Shaping a minibinder for a Sphingobium invasion associated locus B protein

The surface covered by this binder is made mostly of beta strands, with loops at its edges. Small hydrophobic side chains and prolines lie there among charged residues. It belongs to an invasion associated locus B family protein from Sphingobium, and the binder was a miniprotein of 64 residues. All structures here were generated by computer, and every effect on binding was predicted from them rather than measured.

Target sequence: MNRYSSMSLLTAAAILLIAPVQAAEPAAAPESRVQHGDWTLLCSPRDALPPCELAQAVTDRAGGKPVMRLSIAYGGKDDRYGVQFEVPTGIFVQGDVPVRLGEGQPLPGFRVTRCETTGCFIDRIMARKELDPFFGSEKGAIALRTSAGEPMVIPLSFKGFADGMRAMEERNRTWAKGKGGKADAAPSRP

Starting binder: MTNKELIDFLYENGIIYIDEDDDGNIFISIPGYDKSLPYKDFDEDPTPEQIEELKKYIMDYFFG

Predicted complex (target, then binder):
Amino acid sequence: MNRYSSMSLLTAAAILLIAPVQAAEPAAAPESRVQHGDWTLLCSPRDALPPCELAQAVTDRAGGKPVMRLSIAYGGKDDRYGVQFEVPTGIFVQGDVPVRLGEGQPLPGFRVTRCETTGCFIDRIMARKELDPFFGSEKGAIALRTSAGEPMVIPLSFKGFADGMRAMEERNRTWAKGKGGKADAAPSRP
Amino acid sequence: MTNKELIDFLYENGIIYIDEDDDGNIFISIPGYDKSLPYKDFDEDPTPEQIEELKKYIMDYFFG
Repeated sequence: MNRYSSMSLLTAAAILLIAPVQAAEPAAAPESRVQHGDWTLLCSPRDALPPCELAQAVTDRAGGKPVMRLSIAYGGKDDRYGVQFEVPTGIFVQGDVPVRLGEGQPLPGFRVTRCETTGCFIDRIMARKELDPFFGSEKGAIALRTSAGEPMVIPLSFKGFADGMRAMEERNRTWAKGKGGKADAAPSRP
Repeated sequence: MTNKELIDFLYENGIIYIDEDDDGNIFISIPGYDKSLPYKDFDEDPTPEQIEELKKYIMDYFFG
């Protein structure tokens, strides 16, 4: 037990018991989710795009598939925010889509930009100032017309929006500084 | 979805709210809209006509 027991086995065993603690950091998973009220902060490592987006989804009463998703992502610099609604197909697509926040006037500039088999998309690049109404409201709605002319009104919630935005902005800004600012604001989803 | 489920959905999500006047008459209202829709009995069975009036009321607000 003399000279041989003192060095390698005891030290190695102690180190191994400590080392697995560092390997138990699954917080670096490919996708993370943090809830901020009615908004979800979704982050995944990406080279060419900011890692995080802030999103809310509305499902119908039957559950399962969402009928609307609203996503916002800061580009990391240059005062550019990608904003995307995903809404159902089978809608009338001509003209502006009414987006109302609180009791104010409709926000201008929302239009369907494309439709795919799974949904229609309303995409914008917005400046931070254009998002001010989102911070000033607790509730809103997006209104669509079905191709049959029926109204489809989908609620929007801004509960937790300010906190979620701050967290998303910080993450994407930090990413942009580390990448040398190659960010484009692109909230469009795969 | 029943007609009542539609009204409950709109109410729960803050799209409409319910007003009552001094005489006990009930109205459906939208925040910031200066028109209201008379709403009869709060029972579980709105008529198809009441639902079509609600849809038209919503269309007028959102789409003018």

The binder's second helix laid K55, M59, Y61, F62 and F63 against the target. F9 and N13 on its first helix met target P155, and its loop residues I15 and P31 met target V153 and E103, respectively. A script made each variant from the current lead, initially this starting design.

G32H+F62E ranked lower. Binder F62 had rested against target P98, R100, A141, A143 and V153, while loop residue G32 only grazed target E103. The variant could not be placed reliably. A carboxylate probably suits the phenylalanine's largely nonpolar site badly, though the histidine may share the blame.

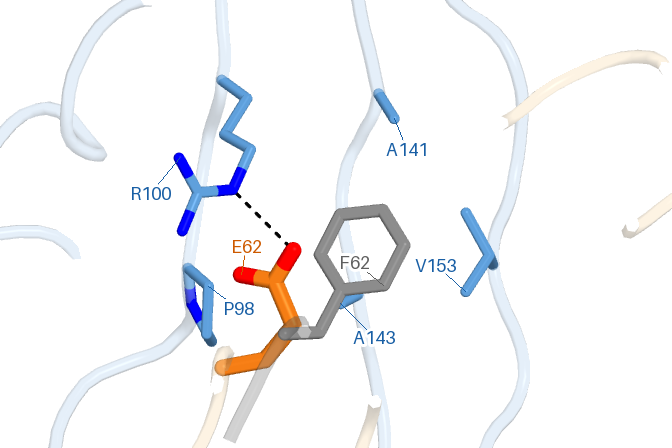
Binder F62E beside target P98, R100, A141, A143 and V153, with the old side chain gray, the new one orange and target residues blue. Here and below, any dashes link polar atoms that lie close in one sampled model; the discussion ignores those that don't recur across predictions.

With Y61R+F62S, the modelled interface deteriorated. Binder Y61 had packed against target R100 and made a backbone hydrogen bond with it. The new contacts were uncertain, but arginine would bring like charges together, and serine would leave most of the phenylalanine's space empty. Either could explain the loss.

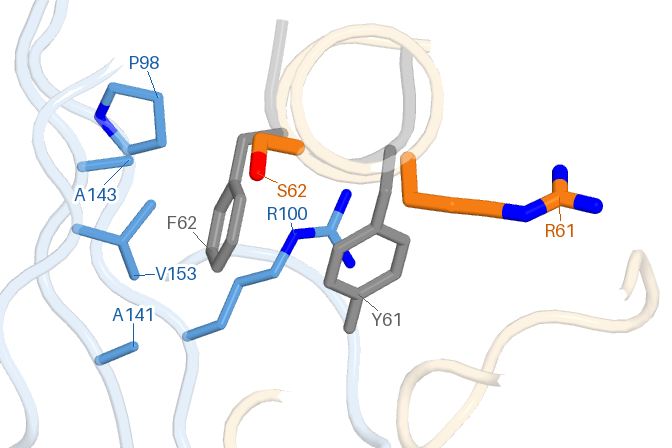
Y61R+F62S laid onto the lead's pose, with target P98, R100, A141, A143 and V153.

M1Y+G14D ranked about level with the current lead and was not kept. At the binder's N terminus, tyrosine packed against target R61, which methionine had only brushed. The new loop aspartate formed a salt bridge with target K139. Such peripheral contacts may gain little over contact with water.

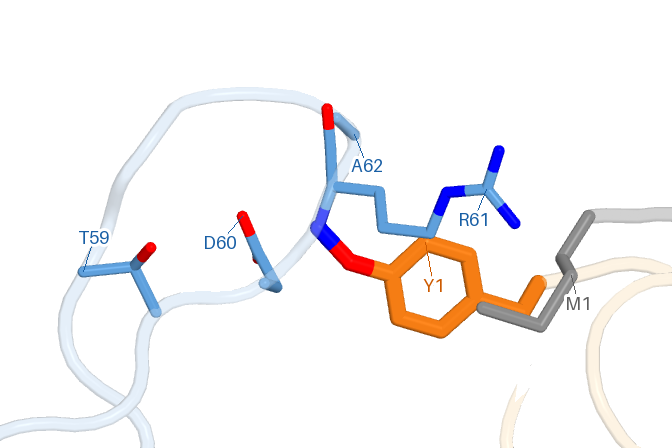
M1Y beside target T59, D60, R61 and A62.

Y61D alone gave a poorer predicted binder. An acid beside target R100 looks attractive on paper, yet no dependable pose emerged. The tyrosine ring lying against the arginine was probably worth more than an opposite charge, and aspartate is also a weak helix former.

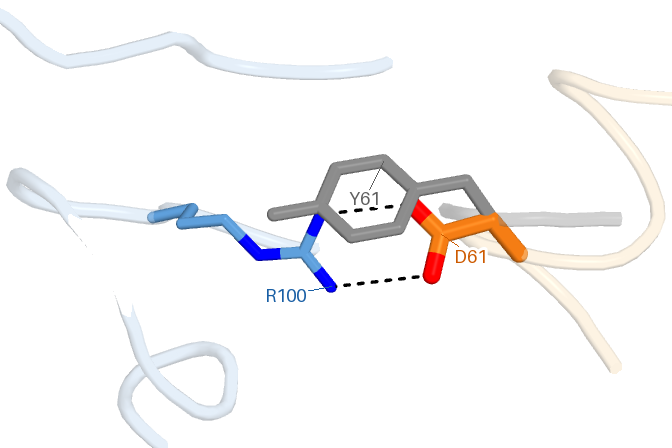
Y61D beside target R100.

E12R+K55M left the ranking essentially unchanged, so the starting design stayed. Binder K55 had made a salt bridge with target E150 and lain against target P151. The variant adopted a different pose, with M55 against target D123. On the first helix, E12 had skimmed target R61, whereas R12 found no lasting partner. Because the binder moved, this says little about whether the original pose could spare its salt bridge.

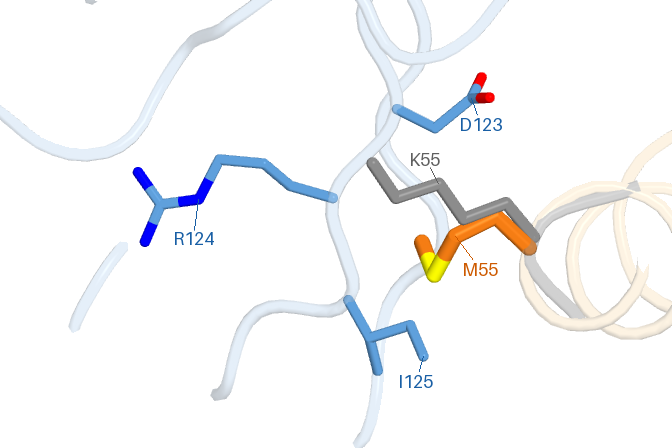
K55M with the old binder laid onto the new pose, near target D123, R124 and I125.

The loop replacement I15M ranked lower. Isoleucine had leaned on target V153, and with methionine the binding arrangement became uncertain. Both are hydrophobic, so the compact, branched shape of isoleucine may have mattered.

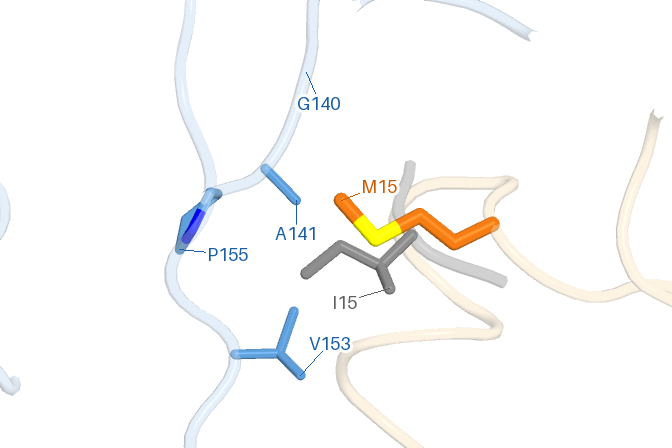
I15M among target G140, A141, V153 and P155.

F63W improved the modelled interface and became the current lead. Near the end of the second helix, tryptophan met the same target residues as phenylalanine: P98, A143, L144 and R145. Its larger ring system plausibly covered that patch more fully, including the arginine, a good partner for an aromatic face.

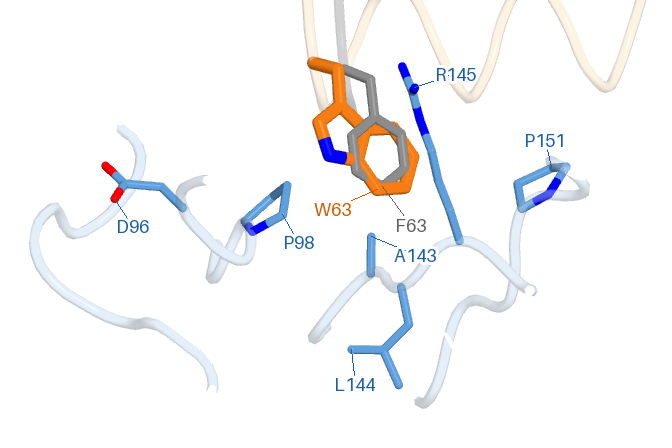
F63W with target D96, P98, A143, L144, R145 and P151.

Adding M59S made no appreciable difference to the ranking, and it was dropped. This second-helix methionine had packed against target R145 and P151, which serine scarcely reached. Binder W63 picked up contact with target P151, perhaps making up the difference.

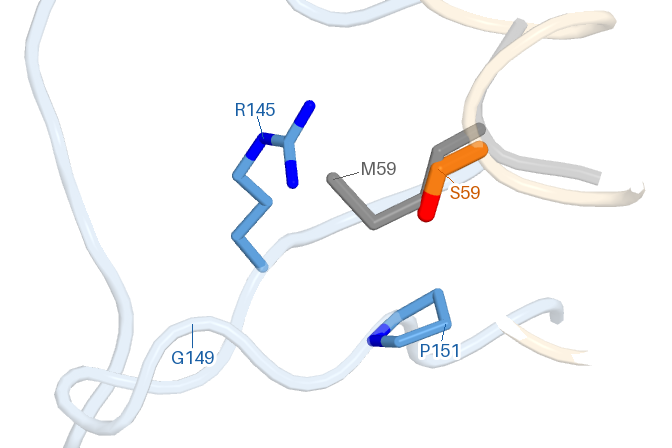
M59S beside target R145, G149 and P151.

F9Y+L10V, both on the first helix, was a poorer predicted binder. In the current lead, F9 lay against target R61 and P155, and L10 lightly touched target V153. The variant had no trustworthy pose. Burying a hydroxyl could be costly, as could putting valine in a helix, and the pair leaves the cause open.

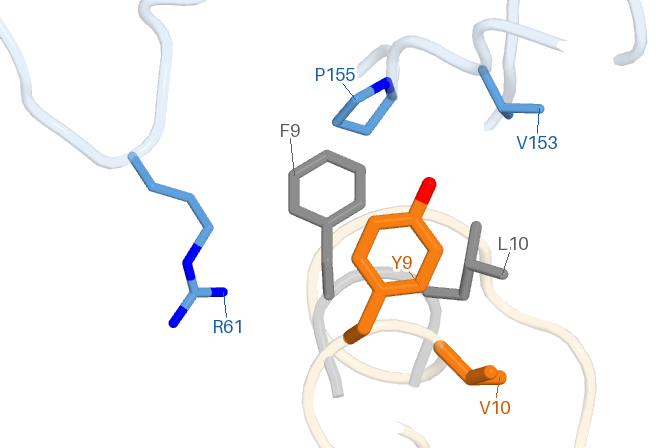
F9Y+L10V laid onto the lead's pose, with target R61, V153 and P155.

L10F+W63N ranked far lower. With no reliable new pose, the old contacts offer the only clue. A small, polar asparagine would hardly replace tryptophan across target P98, A143, L144 and R145, though a bulkier phenylalanine near target V153 might also have interfered.

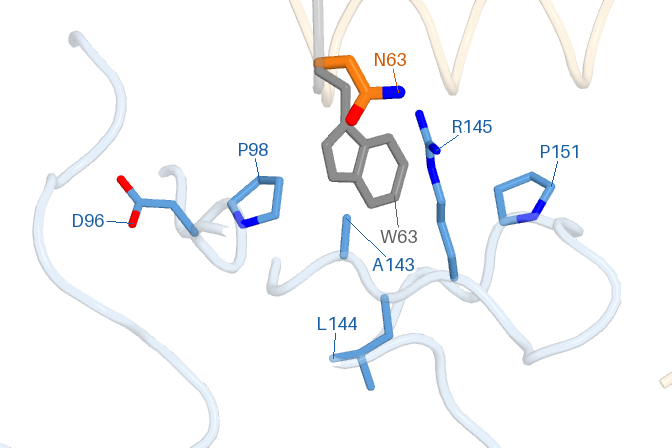
W63N laid onto the lead's pose, with target D96, P98, A143, L144, R145 and P151.

Under K55L+Y61W, the modelled interface deteriorated sharply. Leucine could not keep the lysine's salt bridge with target E150, and tryptophan enlarged the ring that had lain against target R100. The binder's placement was unresolved, and this variant alone could not separate the effects.

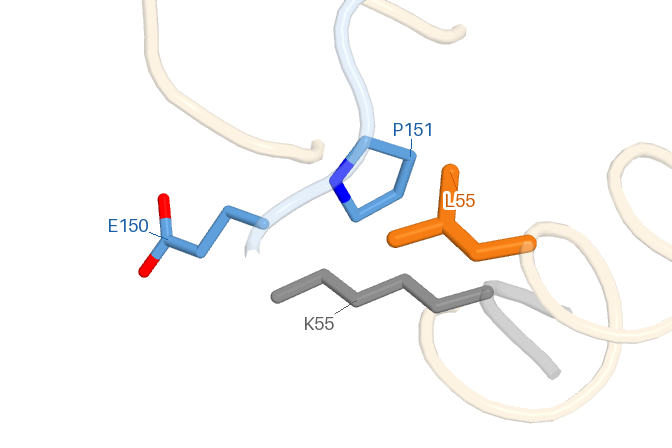
K55L beside target E150 and P151.

Y61W by itself ranked lower. It too lacked a convincing pose, suggesting that the site beside target R100 suits tyrosine's size or hydroxyl, and that being aromatic is not enough. The decline was smaller than for the pair, which implies that K55L had done harm of its own.

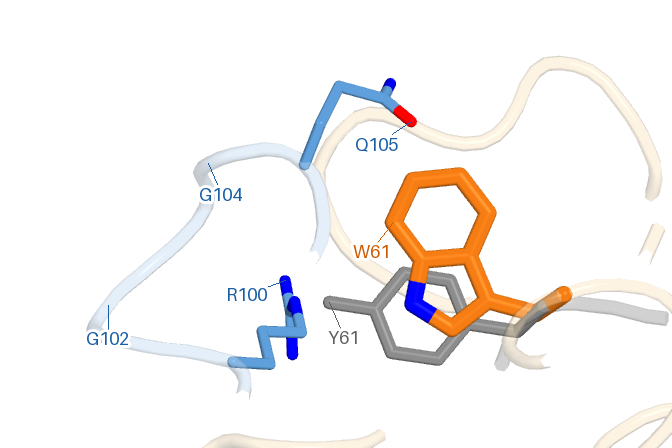
Y61W with target R100, G102, G104 and Q105.

I15T produced a poorer predicted binder. Threonine keeps isoleucine's branching but offers less nonpolar surface to target V153, and its contacts could not be established. Together with I15M, this suggests that both shape and hydrophobicity count in this loop.

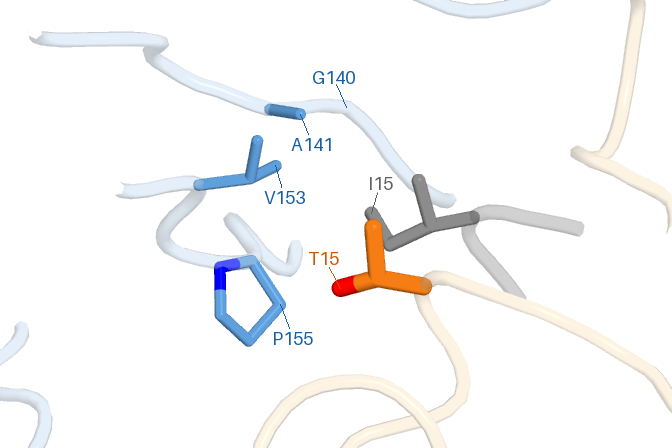
I15T among target G140, A141, V153 and P155.

G14T+G32K also ranked below the current lead. These loop glycines had made only glancing contact with target K139 and E103, respectively, and the variant's pose was uncertain, so contacts do not explain the result. One or both loops may need backbone angles that favor glycine.

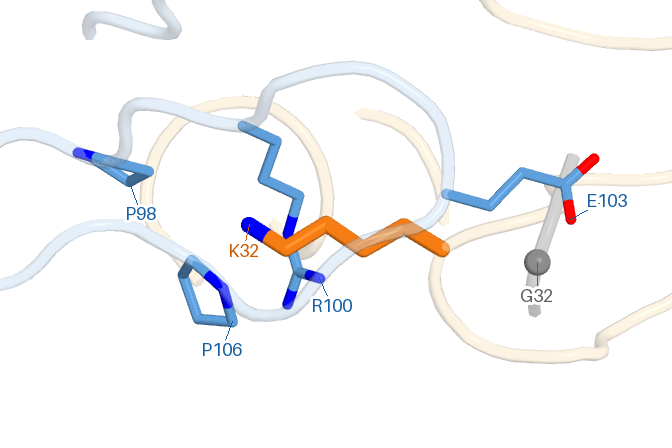
G32K laid onto the lead's pose, near target P98, R100, E103 and P106.

F9W+I58F ranked far higher, and both replacements joined F63W in the current lead. On the first helix, W9 kept target R61 and P155 and also reached target V58. On the second, F58 settled against target P151 and V153, which isoleucine had hardly reached. Binder I15 gained target P155, and binder W63 gained target P151. The larger rings probably filled gaps over the nonpolar strand surface, although neither can be credited separately.

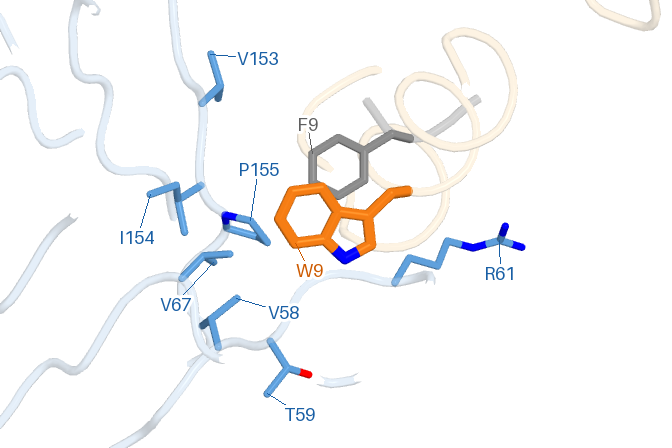
F9W with target V58, T59, R61, V67, V153, I154 and P155.

K55Y was a much poorer predicted binder. Lysine had still been paired with target E150 and packed against target P151, while the tyrosine variant found no clear placement. As with K55L, the likely cost was the missing charge. The only variant to lose it without penalty had bound in another pose.

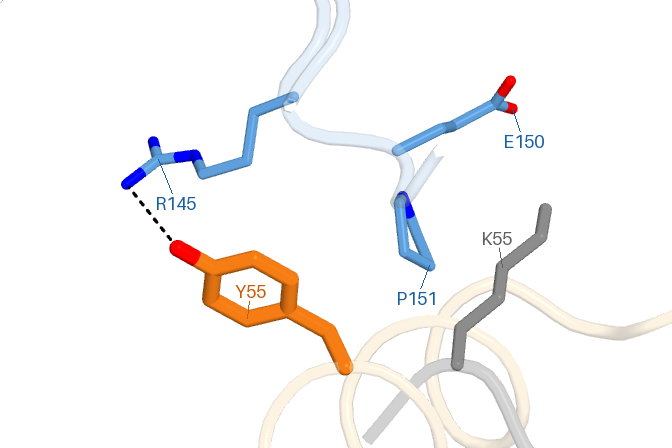
K55Y beside target R145, E150 and P151.

With L6K+D19E, the modelled interface improved, and the pair was kept. Neither position, on the binder's first helix and first strand respectively, touched the target consistently before or after. Elsewhere, binder D8 gained a salt bridge with target R61, binder M1 and W9 reached target D60, and binder I15 lost target V153. A small shift of the first helix is possible, but direct contacts do not explain the gain.

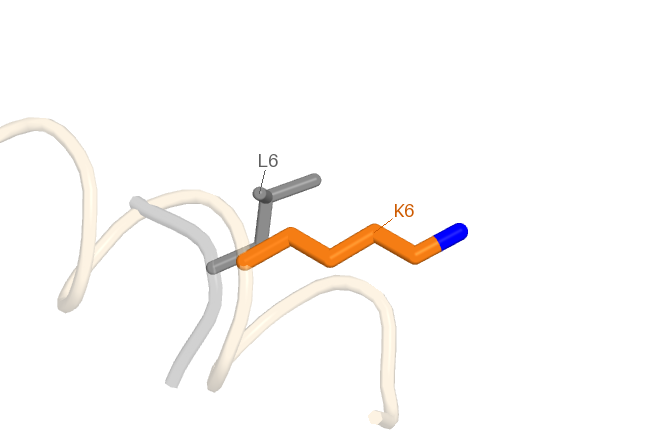
L6K on the binder, with no target residue close enough to be drawn.

The best design therefore carried L6K+F9W+D19E+I58F+F63W. It ranked far higher than the start, and its interface was predicted with confidence.

Final binder: MTNKEKIDWLYENGIIYIEEDDDGNIFISIPGYDKSLPYKDFDEDPTPEQIEELKKYFMDYFWG

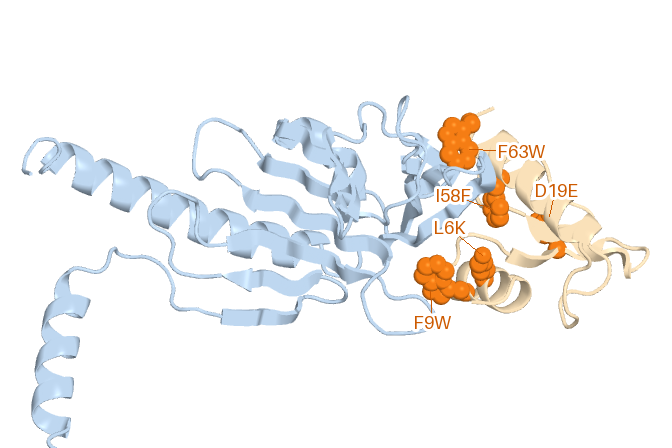
The whole final complex, with the target pale blue, the binder pale orange and side chains that differ from the start as orange spheres.

The predictions favor a binder that spreads aromatic side chains over this target's strands. On the second helix, that means F62 over target P98, A141, A143 and V153, and tryptophan at 63 reaching target L144 and R145. They also favor the combination of F58, over target P151 and V153, with first-helix W9, among target V58, V67 and P155. Around these, the preferred binder keeps tyrosine at 61 against target R100, isoleucine at 15 against target A141 and P155, and lysine at 55 paired with target E150, while its acidic D8 and E12 meet target R61.

Binder position 59 tolerated a smaller side chain, and extra contacts from positions 1 and 14 together brought no predicted benefit. The predictions argue against small or charged substitutes for the aromatics at 61 to 63, though at 62 and 63 that evidence comes from paired replacements. They also disfavor a flexible or polar residue at 15, losing the charge at 55 in this pose, and tryptophan at 61. Larger rings appear most useful where there is nonpolar target surface left to cover.